# Minibinder variants against the KH-like domain of Der

The target is the KH-like domain of Der from Moorella thermoacetica, a GTPase involved in ribosome assembly. Its site is a sheet of aromatic and aliphatic side chains, bordered by a helix and arginine-rich loops.

Target sequence: RRVATGTLNAVVREAVLLTPPPSVKGQEVKIYYATQVKVKPPTFVFFTNRPEGVHFSYQRYLENQLRQAFGFEGTPIRLIFRRGR

Starting minibinder, 94 residues in four helices: QSVVEQMGDEFVGMFPSYEAAAEFLVKALEPNDALSKEEAKENKKQKKGAKKLLKKIRKGEVSDADAHAQLKAAFLAMYGDVLDEILAQLDAEQ

Structure prediction before any mutation:
Amino acid sequence: RRVATGTLNAVVREAVLLTPPPSVKGQEVKIYYATQVKVKPPTFVFFTNRPEGVHFSYQRYLENQLRQAFGFEGTPIRLIFRRGR
Amino acid sequence: QSVVEQMGDEFVGMFPSYEAAAEFLVKALEPNDALSKEEAKENKKQKKGAKKLLKKIRKGEVSDADAHAQLKAAFLAMYGDVLDEILAQLDAEQ
Repeated sequence: RRVATGTLNAVVREAVLLTPPPSVKGQEVKIYYATQVKVKPPTFVFFTNRPEGVHFSYQRYLENQLRQAFGFEGTPIRLIFRRGR
Repeated sequence: QSVVEQMGDEFVGMFPSYEAAAEFLVKALEPNDALSKEEAKENKKQKKGAKKLLKKIRKGEVSDADAHAQLKAAFLAMYGDVLDEILAQLDAEQ
């Protein structure tokens, strides 16, 4: 399944507002933009100022938010975090 | 048109207006302490360009086609190389 980019970003923005990523070494972790780059398996890229600062528990939180919004039940989901400029 | 260029069109199209897209770009280009000195200099240059485009859009001094094209170009300048790399890596895994 391919998720429309606008819908994806609305879900991610709401998820971040509800539960912000923890700060790392006093630095805020921001997620700027997300896009789906592959369908099989569903693969999503998140652009962030600190990809190394997105703790795996927060990655699990984002995965759960995507599953609640879009399903993907029983399907592996791949999340990729890259530094944005 | 490549996949990454199509993502650029999707990026621009997800906002309710070109003004909103330009506002997003200006905010995304705020100072980031994780950047190298060279990256920070380029980021500052890109932010100035995004602010100029935002002012033109607000004044109605740019056509819809030109606004779309310039916003798409800004997206590609920020994210295009990284997205190309990721897509190439994913293709290699097939």

All structures and binding changes here are computational predictions, not experimental observations. Each round edits the baseline, the best design so far. Residues belong to the binder unless marked as the target's.

Round 1. Helix 4 takes phenylalanine in place of Tyr79, which rests on target Tyr33 and Phe47, and tyrosine in place of Leu83, which also meets target Phe47. The pair is expected to reduce affinity sharply and is dropped. Tyr83 adds target Thr35, but Phe79 trades target Tyr33 for Gly84, and helix 1 loses contacts. The missing hydroxyl or the bulk at 83 may unsettle the central packing.

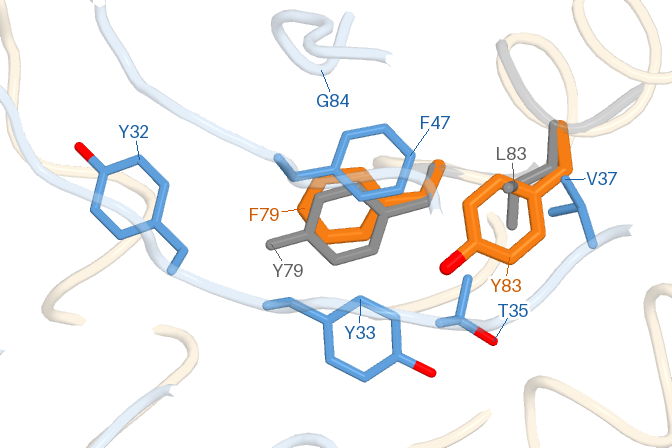
Phenylalanine at 79 and tyrosine at 83 near target Tyr33, Thr35 and Phe47, with old side chains gray, new ones orange and target residues blue. Here and below, any dashes link polar atoms that lie close in one sampled model; the discussion ignores those that don't recur across predictions.

Round 2. The edits are leucine in place of Tyr79, alanine in place of Val82 and threonine in place of Leu83. All three old residues touch target Phe47. This is expected to hurt badly, so the baseline stands. The binder can no longer be placed reliably, perhaps because smaller side chains cover that ring poorly.

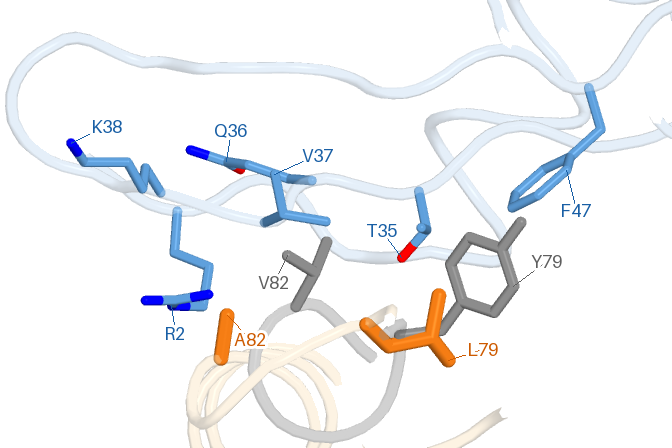
Alanine at 82 and leucine at 79, with the old binder overlaid and target Thr35, Val37 and Phe47 drawn.

Round 3. Glutamine goes in place of Asn43, which grazes target Arg85, and glutamate in place of Val82, which lies against target Phe47 and Arg82. The edits are expected to reduce affinity greatly, and neither is kept. Gln43 hydrogen-bonds to the backbone of target Arg85, while Glu82 takes over Glu85's salt bridge to target Arg82. The likely cost is a charge beside a hydrophobic ring, for a bridge that merely replaces another.

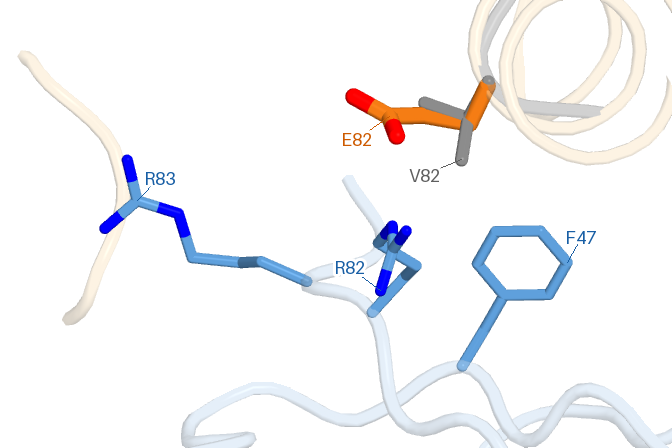
Glutamate at 82 with target Phe47, Arg82 and Arg83.

Round 4. This variant has aspartate in place of Leu29, leucine in place of Val82 and aspartate in place of Glu85. Leu29 brushes target Arg85, Val82 meets target Phe47 and Arg82, and Glu85 pairs with target Arg82. The set is expected to hurt and is discarded. Asp29 and Leu82 settle against target Arg85, but Asp85 loses the salt bridge, probably because it is too short.

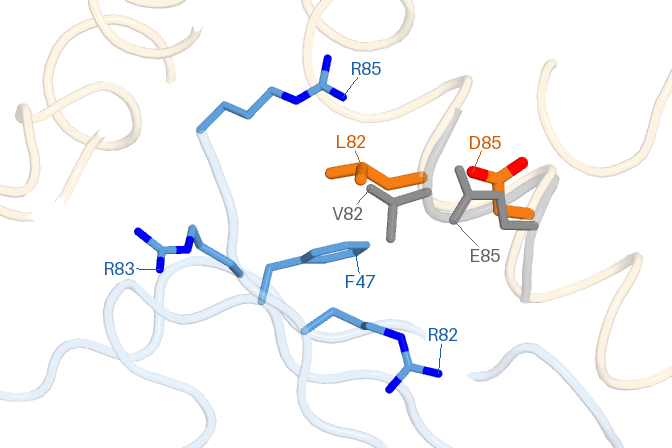
Leucine at 82 and aspartate at 85 with target Phe47, Arg82 and Arg85.

Round 5. Aspartate goes in place of Lys27, which has no lasting target contact, and tyrosine in place of Asn43, at the fringe of target Arg85. Together they are expected to enhance affinity greatly, and both enter the baseline. Tyr43 lies against target Arg85 and hydrogen-bonds to the backbone of target Gly84, while Asp27 only skims target Tyr32. The ring may steady the target's tail, and the charge reversal may suit this basic surface, but their shares cannot be separated.

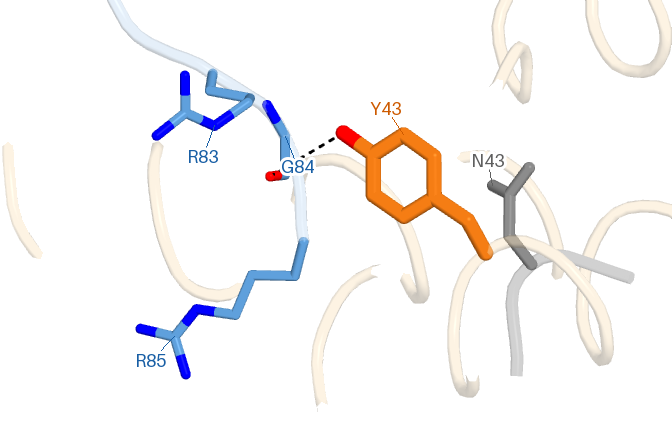
Tyrosine at 43 with target Arg83, Gly84 and Arg85.

Round 6. The edits are serine in place of Glu42, lysine in place of Glu61 and histidine in place of Met78. Glu42 grazes target Arg85, Met78 shares a backbone hydrogen bond with it, and Glu61 has no stable target partner. Predicted affinity is about unchanged, and the baseline stays. His78 keeps that bond and adds target Gly84, while Ser42 and Lys61 hold no target contact. Small gains and losses may cancel.

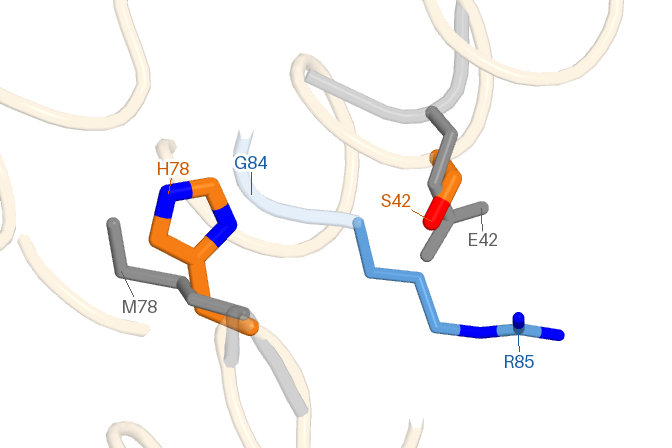
Histidine at 78 and serine at 42 with target Gly84 and Arg85.

Round 7. Isoleucine comes in place of Phe11, which sits against target Tyr33, and alanine in place of Glu85, the partner of target Arg82. This pair is expected to hurt severely and is set aside. Ile11 still reaches target Tyr33, but the salt bridge disappears and helix 1 contacts shift. Losing the ring, the charge or both could be responsible.

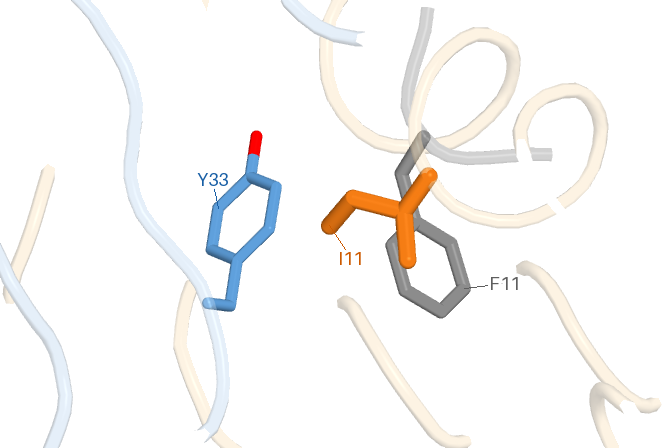
Isoleucine at 11 with target Tyr33.

Round 8. The binder takes valine in place of Phe11, beside target Tyr33, and phenylalanine in place of Met78, backbone-bonded to target Arg85. The combination is expected to reduce affinity steeply and is not kept. Phe78 adds packing with target Gly84 and Arg85, and Val11 still touches target Tyr33. As in round 7, Met7 loses target Val37 and Met14 loses target Gly6, suggesting that a smaller, branched residue at 11 seats helix 1 less well.

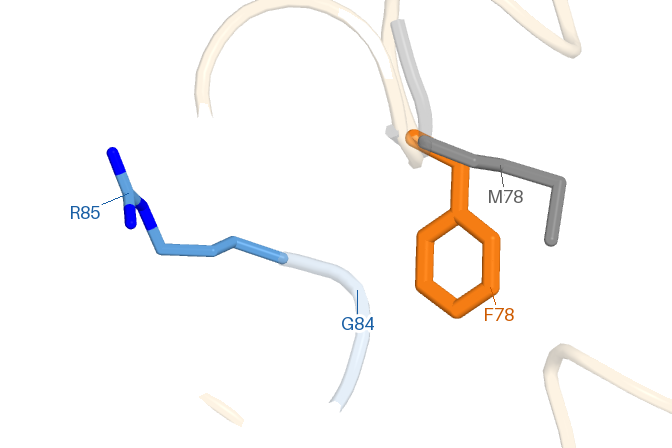
Phenylalanine at 78 with target Gly84 and Arg85.

Round 9. Arginine goes in place of Lys47, lysine in place of Glu61 and histidine in place of Met78. Only Met78 has a steady target contact, its backbone bond to target Arg85. These edits are expected to help, and all carry forward. His78 nestles against target Gly84 and Arg85 and adds a hydrogen bond to the latter's backbone, while Arg47 and Lys61 stay unengaged. Round 6 shares two of these edits, so the difference may lie in gaining Arg47 or retaining Glu42.

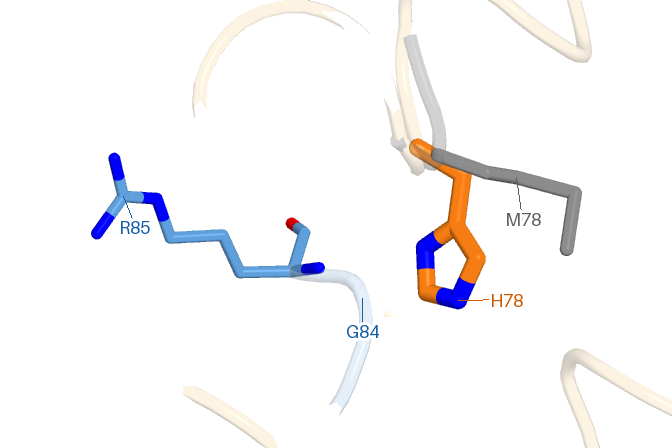
Histidine at 78 with target Gly84 and Arg85.

Round 10. The edits are serine in place of His78, which contacts target Gly84 and Arg85, and tryptophan in place of Leu83, which contacts target Phe47. They are expected to hurt greatly, leaving the baseline as it is. No dependable binding arrangement emerges. A large ring may crowd position 83, consistent with round 1, though losing histidine could also matter.

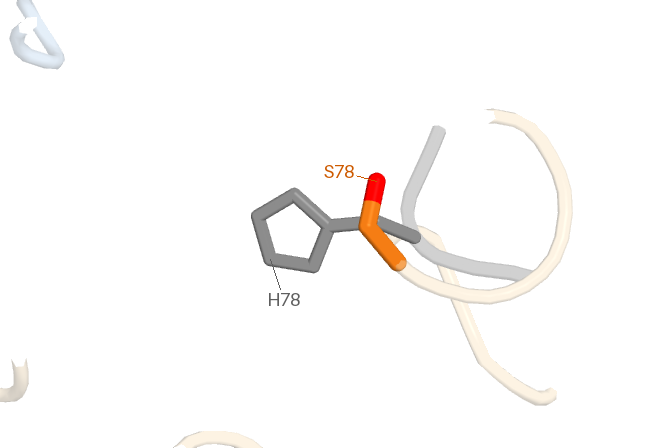
Serine at 78, with the old binder overlaid.

Round 11. Tryptophan goes in place of both Ala77, which brushes target Arg85, and Ile86, which rests on target Val45 and Ile80. The pair is expected to reduce affinity sharply and is dropped. Trp77 engages target Arg85, and Trp86 spreads across the sheet, adding target Val37, Thr43 and Arg78. However, Asn32 and Tyr43 lose hydrogen bonds to the target backbone, so the bulk may disturb the fit elsewhere.

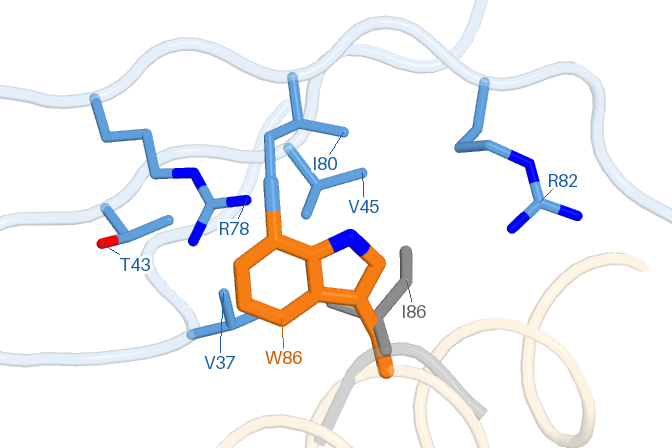
Tryptophan at 86 with target Val37, Thr43, Val45, Arg78 and Ile80.

Round 12. Asparagine comes in place of Phe24, which lies on target Tyr32 and Tyr33, and aspartate in place of Glu39, now without a steady target partner. The edits are expected to help slightly and join the baseline. Asn24 hydrogen-bonds to the backbone of target Tyr32, Asp27 packs against that residue, and Asp39 remains unengaged. The polar bond may make up for the lost ring.

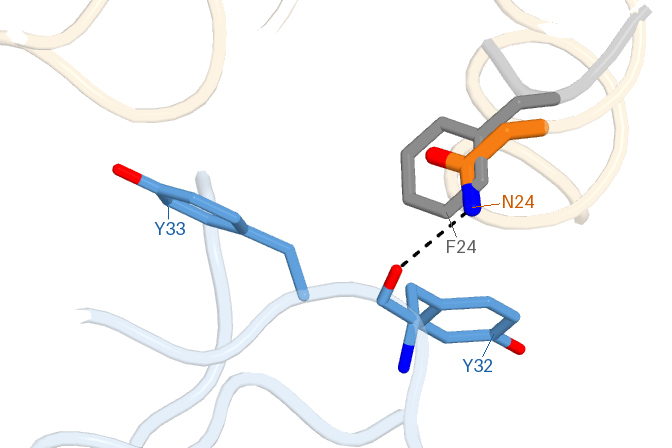
Asparagine at 24 with target Tyr32 and Tyr33.

Round 13. This variant has tyrosine in place of Leu76, which lacks a stable target contact, and methionine in place of His78, which meets target Gly84 and Arg85. It is expected to reduce affinity and is not adopted. Met78 keeps the same contacts and Tyr76 gains none, so the contacts do not readily explain the result.

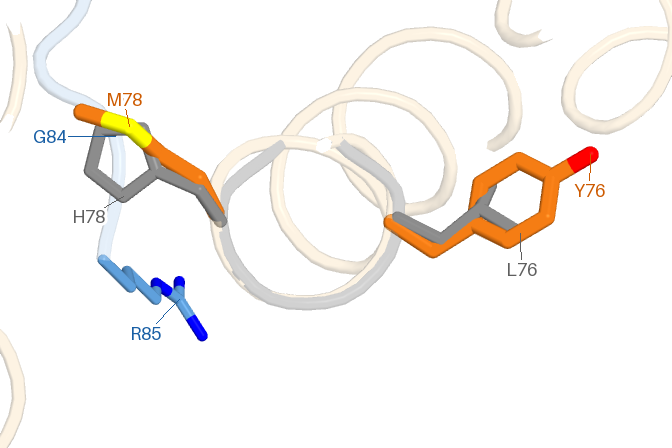
Methionine at 78 and tyrosine at 76 with target Gly84 and Arg85.

Round 14. Glutamate goes in place of Gln46, which skims target Arg85, and methionine in place of Ile86, which touches target Val45. Affinity is expected to stay much the same, and the baseline holds. Glu46 forms a salt bridge with target Arg85, and Met86 extends to target Ile80 and Arg82. Losses elsewhere, including Tyr43's hydrogen bond, may offset these gains.

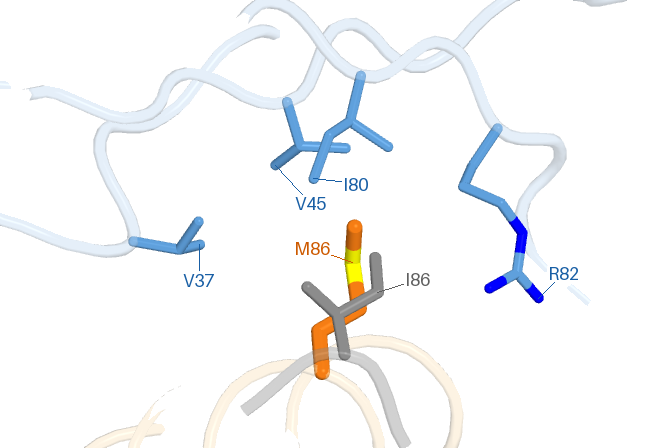
Methionine at 86 with target Val45, Ile80 and Arg82.

Round 15. The binder takes phenylalanine in place of Asn32, hydrogen-bonded to the backbone of target Asn49, and proline in place of Tyr79, packed against target Tyr33, Phe47 and Gly84. This is expected to hurt badly, and neither edit is kept. The binder's placement becomes uncertain. Proline probably distorts helix 4 while removing a central ring, and phenylalanine cannot supply asparagine's side-chain hydrogen bond.

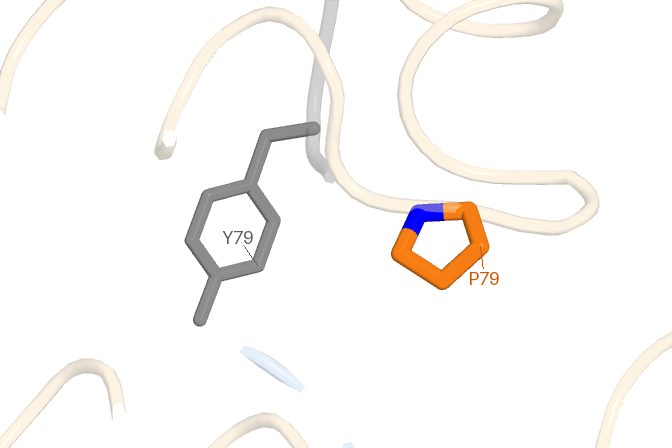
Proline at 79, with the old binder overlaid.

The best design comes from round 12. Its edits, Asn24, Asp27, Asp39, Tyr43, Arg47, Lys61 and His78, are together expected to enhance affinity greatly over the start.

Final sequence: QSVVEQMGDEFVGMFPSYEAAAENLVDALEPNDALSKEDAKEYKKQRKGAKKLLKKIRKGKVSDADAHAQLKAAFLAHYGDVLDEILAQLDAEQ

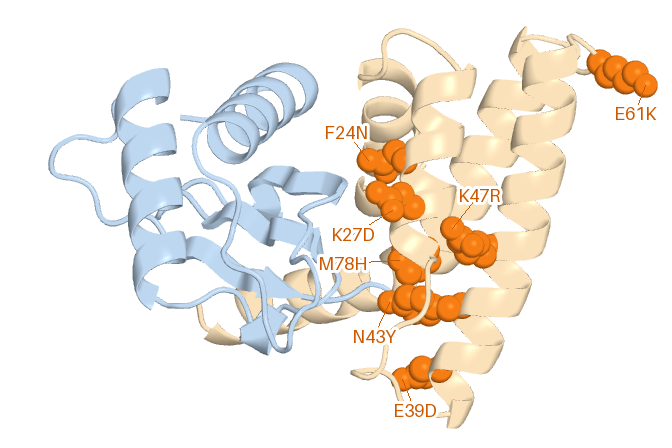
The final complex, with the target pale blue, the binder pale orange and side chains that differ from the start as orange spheres.

The predictions favor a closely fitted hydrophobic center. Aromatic Phe11, Phe75 and Tyr79 gather around target Tyr33, while Met14 covers the neighboring target helix. Aliphatic Val82 and Leu83 meet target Phe47, and Ile86, Leu87 and Leu90 cover target Val45 and Val37.

At the rim, they favor acids at 27, 33, 85 and 93, facing target Lys30, Arg50, Arg82 and Arg78 respectively. Tyr43 and His78 line the target's tail, and asparagines at 24 and 32 bond to its backbone.

Because every round combines edits, single-position preferences remain inferences. With that caveat, the predictions favor avoiding smaller side chains at 11, replacement of Tyr79, charge at 82, large rings at 83 or 86, and shortening of Glu85.